# Fitting a minibinder to thioredoxin

How does a small protein grip a surface where greasy side chains sit among serines, glycines and exposed backbone? It has to cover the nonpolar parts while finding partners for polar groups that would otherwise bond to water. That is the problem at this site on a thioredoxin from Lactobacillaceae, and the binder facing it has 79 residues. All structures and binding outcomes here are computed predictions, not assay results.

Target sequence: MKGGVHMAVLEVTDQNFADETGTGLTVTNFHATWCGSCQMMTPIISKLAEEMNGTVKFANMDMDQNPYVARYYGIKSLPTMLVRRDGKVVKIIVGVRSVSRLRAEIKQLE

Starting binder: MKIKVLIIDKKRNFSVFKVEDPDEEDYELLSEGAEKLKKENGVLMYLLEEDEKGEKYVKKDGEYYKVTDNIEELIKKLQ

The predicted pose of the binder on its target:
């Protein structure tokens, strides 16, 4: 595992979602190119991924290119952050969040 | 504190979004992140200020530019 600030947040797919996000506390940020507000979350997710490296794993998922996971979890509006612990949903966060608000919501789940 | 953001995508569609419960860290992060969004995604993001009548403005280099339906003219002034 490489440490430091090499912080492209992993873009997961329908094929690797279960493997990449099935263990530990994970946050999957669903997005799509038609979602303007999703762009606001990009720097916020990247910041938190860096801050919480080692305790929370962040991933991004394009729901147009990867429709099966989004359908399975009923993701109908964007952005949506799906929070799972060991593969089980513990929270679904719908809509844009400030960095301070999202940090607080995730910390409560640790 | 209120933060509103103008997003202009590659296709020149624009939207204004409100950030819920923001603070100064959000302001700094979104300001810094705008450069990466332009380089990586071709998406323009501007932080907005709003006057008493609800008119929205982008501040750049000490000047205020009113947000109007003429997005191309606005982009030209801000680029």
């Amino acid at each position: 595992m490489k440490g430091g600030v090499h912080m492209a947040v992993l873009e997961v797919t329908d094929q690797n979602f279960a493997d990449e996000t099935g263990t530990g506390l994970t946050v999957t940020n669903f997005h799509a190119t038609w979602c303007g507000s999703c762009q606001m979350m990009t720097p916020i997710i990247s910041k938190l991924a860096e801050e919480m490296n080692g305790t929370v794993k962040f991933a991004n998922m394009d729901m147009d290119q990867n429709p099966y996971v989004a359908r399975y979890y009923g993701i109908k509006s964007l952005p949506t952050m799906l929070v799972r612990r060991d593969g089980k949903v513990v929270k679904i966060i719908v809509g844009v969040r400030s960095v301070s608000r999202l940090r607080a919501e995730i910390k409560q789940l640790e | 504190m209120k933060i509103k953001v103008l997003i202009i995508d590659k296709k020149r569609n624009f939207s204004v979004f409100k950030v819920e419960d923001p603070d100064e860290e959000d302001y700094e992060l979104l300001s810094e992140g705008a450069e990466k969004l332009k380089k990586e995604n071709g998406v323009l993001m501007y932080l907005l200020e709003e006057d008493e009548k609800g008119e929205k403005y982008v501040k750049k280099d000490g000047e205020y530019y009113k947000v109007t339906d003429n997005i191309e003219e606005l982009i030209k002034k801000l680029q």

At the start, the binder's strands lie against target Gly36, Ser37, Gln39 and Met40. A binder loop and the beginning of its first helix meet target Ser98, Val99 and Ser100. Each variant makes a few swaps in the current lead, the best binder so far, and is compared with it. Swaps carry forward only when the variant ranks better.

## The strands and the loop beside target Ser98

The first variant pairs I7T with P22H and ranks worse. Binder Ile7, on the first strand, rests against target Gly36, while Pro22 in the binder's loop only grazes target Ser98. Threonine makes a nonpolar contact more polar, and losing proline may loosen the loop. The variant has no reliable placement on the target, so its new contacts are unknown.

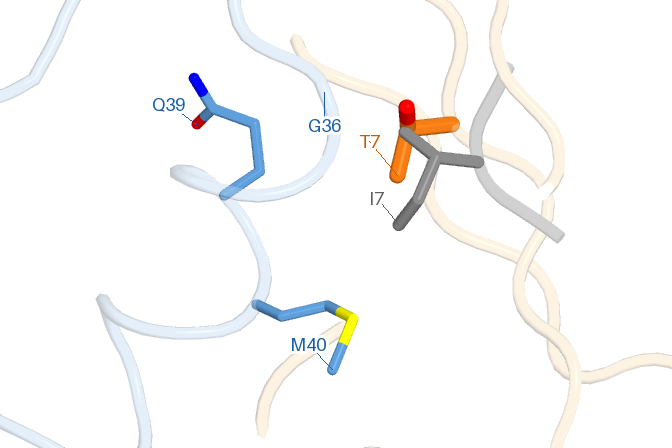
The I7T swap near target Gly36, Gln39 and Met40, with the old side chain gray, the new one orange and target residues blue. Here and below, any dashes link polar atoms that lie close in one sampled model; the text goes by what most predictions agree on, which may be fewer bonds.

With E25D and M45E, predicted binding is reduced. Binder Glu25, in the first helix, touches target Val99 and forms a salt bridge with Arg103, though it also lies near the target's like-charged Glu51. Binder Met45, on the third strand, leans on target Met40. The new arrangement is uncertain, but aspartate may fall short of the bridge, and glutamate brings charge to a greasy contact.

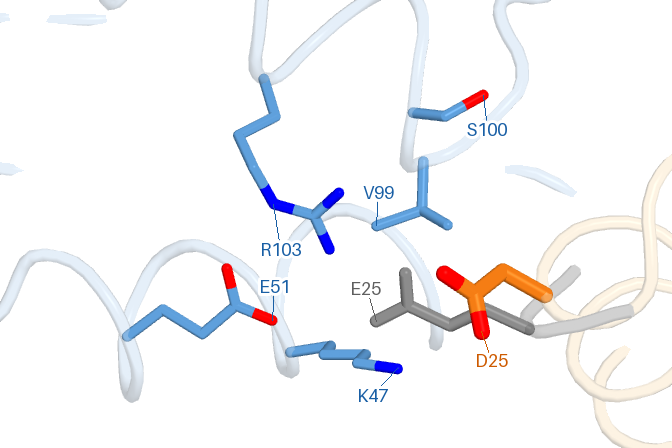
E25D among target Lys47, Glu51, Val99 and Arg103.

Combining V19I and D21M is expected to hurt. On the second strand, binder Val19 sits against target Met40 and Ser98, and the backbone of binder Asp21 hydrogen-bonds to that serine. Isoleucine might crowd the contact, or methionine might suit the polar loop poorly. No dependable complex emerges to tell these apart.

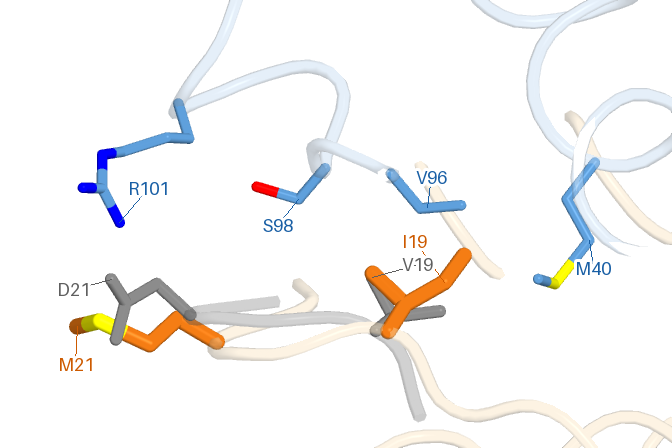
V19I and D21M beside target Met40, Val96, Ser98 and Arg101.

The variant with D23L and D26S ranks far worse. Binder Asp23 hydrogen-bonds to target Ser100, and binder Asp26 to the backbone of target Val99. Carboxylates suit the start of a target helix, where backbone NH groups need partners. Leucine's side chain cannot hydrogen-bond and serine lacks the charge, which may be why this variant finds no clear seat.

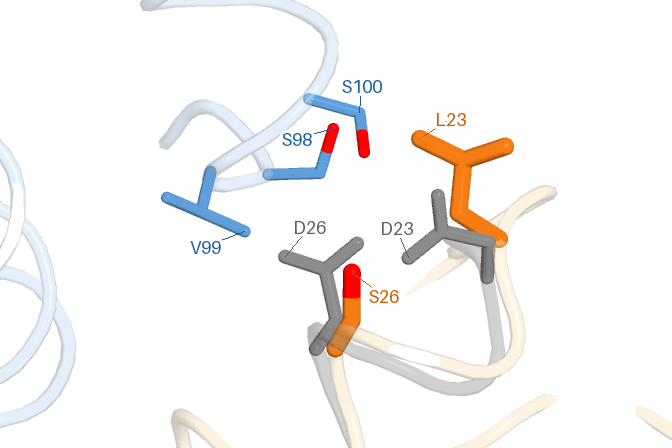
D26S and D23L laid onto the earlier design's pose, by target Ser98, Val99 and Ser100.

## The binder's loops and neighboring strands

Together, P22V, E28K and G42K improve predicted binding greatly, and this variant becomes the current lead. The swapped residues themselves touch little. Binder Val22 grazes target Ser98 as proline did, and helix position 28 has no lasting contact before or after. Binder Lys42 brushes target Thr33, Gly36 and Gln39, where the loop's glycine made no steady contact.

The whole binder shifts, however. Its Asp9 now hydrogen-bonds to the backbone of target Gly36 and Ser37, while its Val5 leaves target Met40 and its Phe17 leaves target Gly36 and Met40. The new seating plausibly explains the gain, though no single swap can take the credit.

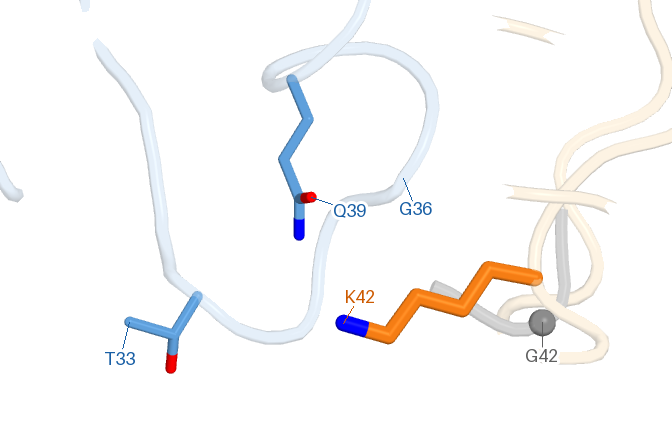
G42K near target Thr33, Gly36 and Gln39, with the old binder laid onto the new pose.

Against this lead, I7V with V22H ranks far worse. Binder Ile7 now rests on target Met40, and valine offers that contact one less carbon. Histidine at binder position 22 has now appeared in two losing variants, but both also altered position 7, so the blame cannot be divided. The model gives no trustworthy view of the new contacts.

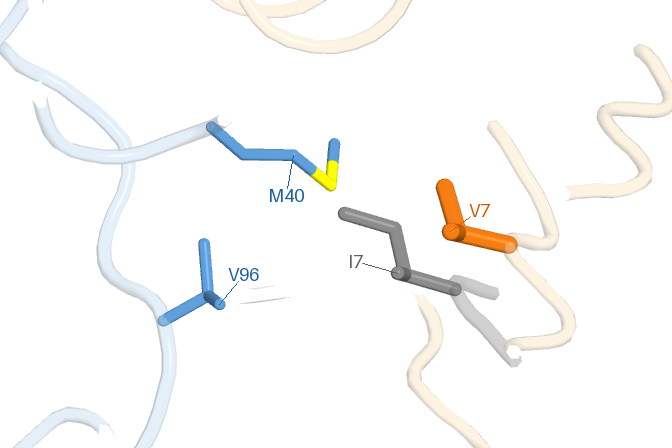
I7V next to target Met40 and Val96.

Predicted binding drops sharply with D21Q and E25Q. In the shifted binder, Asp21 keeps its backbone bond to target Ser98 and forms a salt bridge with target Arg101, while binder Glu25 just reaches target Lys47. The variant's position is unresolved, but removing negative charges beside these basic residues probably weakens the attraction.

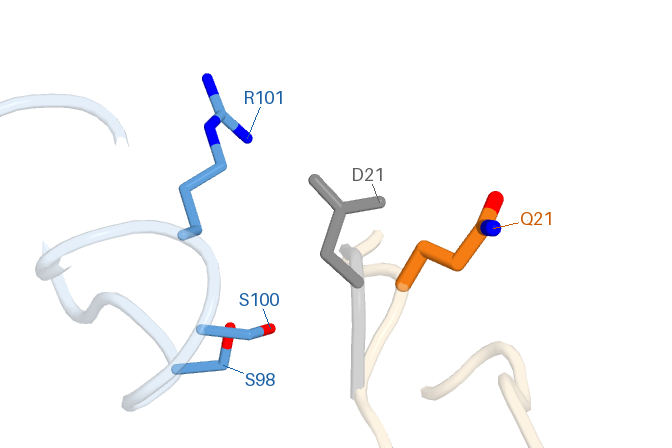
D21Q with target Ser98, Ser100 and Arg101.

K11N, D23E and K42E, all in binder loops, are expected to hurt badly as a set. Binder Lys11 lies against target Trp34 and hydrogen-bonds to the backbone of target Leu78, a reach that asparagine may lack. Glutamate lengthens the side chain bonded to target Ser100 and, at binder position 42, reverses the charge near target Gln39. Without a settled complex, any of these could be responsible.

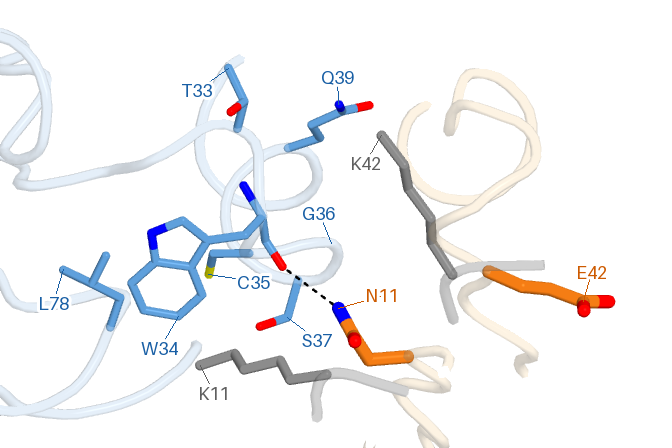
K11N and K42E around target Thr33, Trp34, Gln39 and Leu78.

S15A plus E55D ranks far worse. Neither binder Ser15, on the second strand, nor Glu55, on the fourth, holds a steady contact with the target, yet the variant cannot be placed with confidence. The contacts do not explain this result.

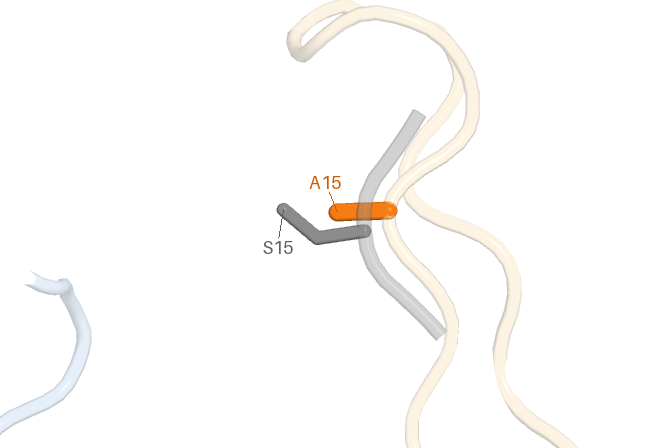
S15A, with no target residue close enough to be drawn.

Introducing D21E, E40L and K42M greatly reduces predicted binding. Glutamate keeps the charge of binder Asp21 but may alter the geometry of its bridge to target Arg101. Binder Glu40 and Lys42 both skim target Gln39, a polar edge where greasy replacements probably have little to gain. How this variant would dock remains unclear.

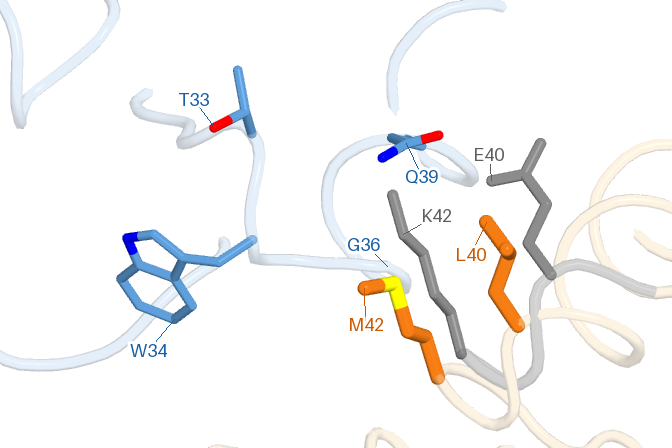
K42M and E40L laid onto the earlier design's pose, near target Thr33, Trp34, Gly36 and Gln39.

The charge reversals K11D, E20R and E40R together rank far worse. Binder Glu20 bonds through its backbone to target Ser98 and forms a salt bridge with target Arg101, which an arginine would be likely to repel. Aspartate at binder position 11 lacks the long chain that lay on target Trp34, while binder Glu40 has only a glancing contact to lose. No firm arrangement is available to check these ideas.

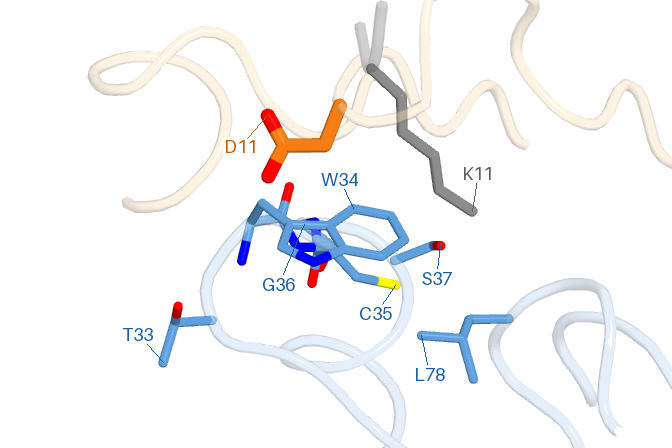
K11D laid onto the earlier design's pose, beside target Trp34, Cys35 and Leu78.

## The central face and the binder's helices

A large loss in predicted binding follows K2R, D26H and V43P. Binder Lys2 hardly reaches the target, but binder Asp26 hydrogen-bonds to the backbone of target Val99 and Ser100 and to the serine's side chain, a network that histidine is unlikely to reproduce. Binder Val43 covers target Gly36 and Met40 from a strand that proline could distort. The variant's own contacts cannot be read reliably.

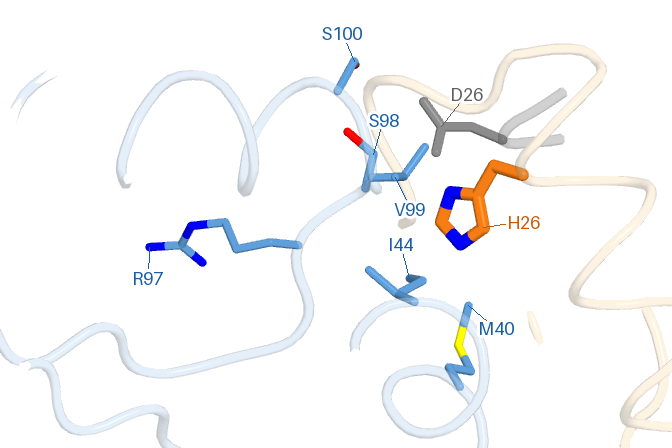
D26H facing target Ser98, Val99 and Ser100.

I7V with F17H is expected to hurt severely. The ring of binder Phe17 spreads over target Ser37, Pro79, Gly95 and Val96, a largely nonpolar patch that smaller, more polar histidine probably suits less well. No convincing complex is predicted. Both variants containing I7V fare poorly, so thinner packing on target Met40 may contribute, though that swap is never tested alone.

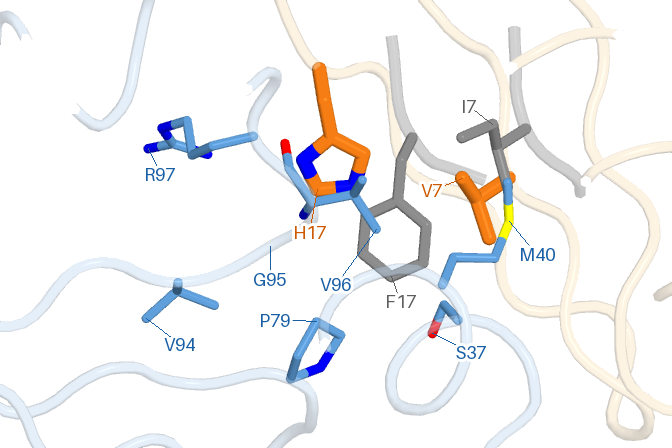
F17H and I7V laid onto the earlier design's pose, with target Ser37, Met40, Pro79, Gly95 and Val96.

L29I and G33S, both in the first helix, improve predicted binding and pass into the current lead. Binder Leu29 touched target Pro43 and Ile44, whereas isoleucine touches Pro43 and Lys47. Binder Ser33 reaches target Met40, where glycine had no steady contact, although binder Leu37 loses its hold on target Gly36 and Met40. The helix may fit more snugly, through either swap or both.

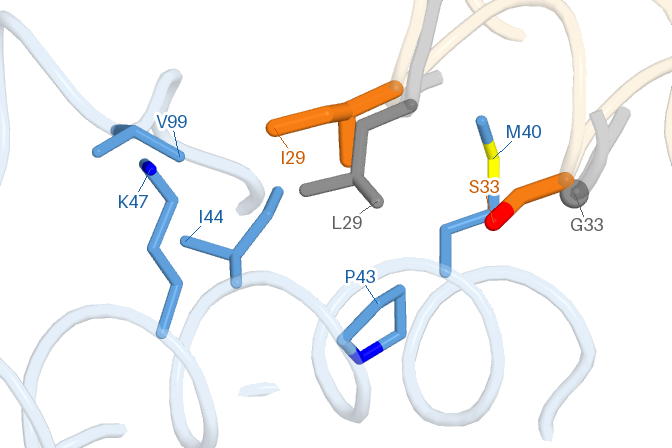
L29I and G33S against target Met40, Pro43, Ile44 and Lys47.

The variant carrying E55D and L74F ranks better and takes over as the current lead. Neither binder position, on the fourth strand and second helix respectively, steadily touches the target before or after. Elsewhere, binder Arg12 settles against target Cys35 and Leu78 and bonds to the latter's backbone. Binder Lys11 leaves target Trp34, and binder Asp21 loses its backbone bond to target Ser98.

The effect seems indirect, perhaps through packing within the binder. E55D also appeared in a much poorer variant, so it is not a dependable benefit in itself.

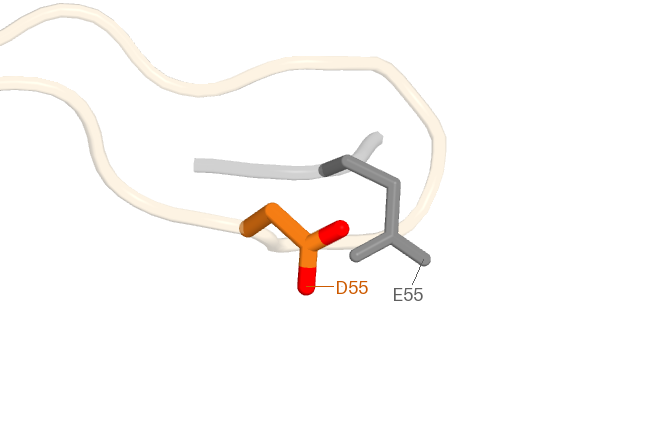
E55D, with no target residue near enough to be drawn.

## The loop facing target Ser98 and Ser100

With E20Y and D23H, predicted binding is much reduced. Binder Glu20 now only brushes target Ser98, while binder Asp23 still hydrogen-bonds to target Ser100. Bulky rings replace two acids near a basic part of the target, which may cost both that bond and some attraction. The resulting orientation is too uncertain to confirm this.

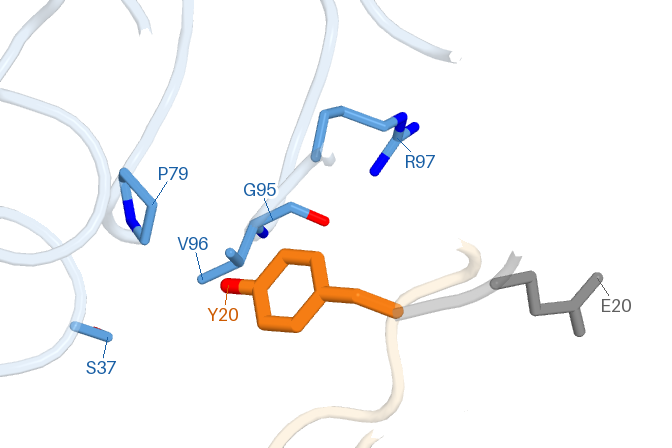
E20Y laid onto the earlier design's pose, with target Pro79, Gly95, Val96 and Arg97.

## What this thioredoxin surface asks for

The best design overall carries P22V, E28K, L29I, G33S, G42K, E55D and L74F. It ranks far better than the start, and its interface is predicted with confidence.

Final binder: MKIKVLIIDKKRNFSVFKVEDVDEEDYKILSESAEKLKKENKVLMYLLEEDEKGDKYVKKDGEYYKVTDNIEEFIKKLQ

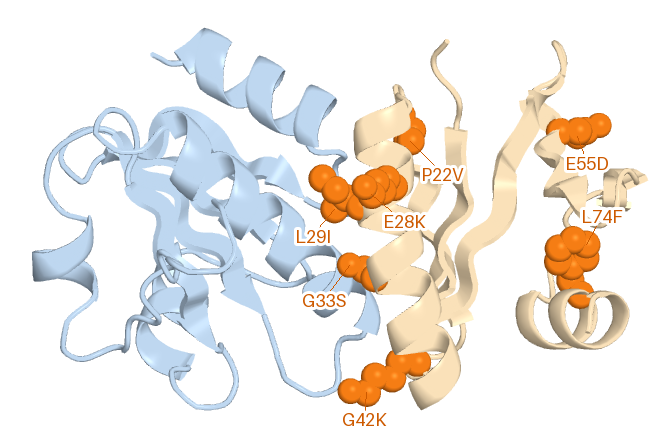
The final complex, with the target pale blue, the binder pale orange and side chains that differ from the start as orange spheres.

The predictions favor a mostly nonpolar cover for target Met40, supplied by binder Ile7, Leu30, Leu37 and Val43 along with the small Ser33 and Ala34. Beside it, binder Phe17 lays an aromatic ring over target Pro79, Gly95 and Val96. Aliphatic side chains complete the face, with binder Val19 along target Val96 to Ser98 and binder Ile29 on target Pro43.

They also favor short acids at exposed backbone and serines: binder Asp9 at target Gly36 and Ser37, and binder Asp23 and Asp26 around target Val99 and Ser100. At the rim, binder Asp21 and Glu25 pair with target Arg101 and Lys47, respectively. Long basic side chains serve the other edge, where binder Arg12 reaches target Trp34, Cys35 and Leu78, and binder Lys42 bonds to target Gln39.

The predictions disfavor variants that shrink the nonpolar contacts or make them polar, put proline in a contact strand, reverse rim charges, or replace binder Asp21, Asp23 or Asp26. Because the swaps always come in groups, these preferences are inferences. The gains all come from variants that leave those aspartates and the strand contact residues unswapped while changing helix, loop or outlying positions.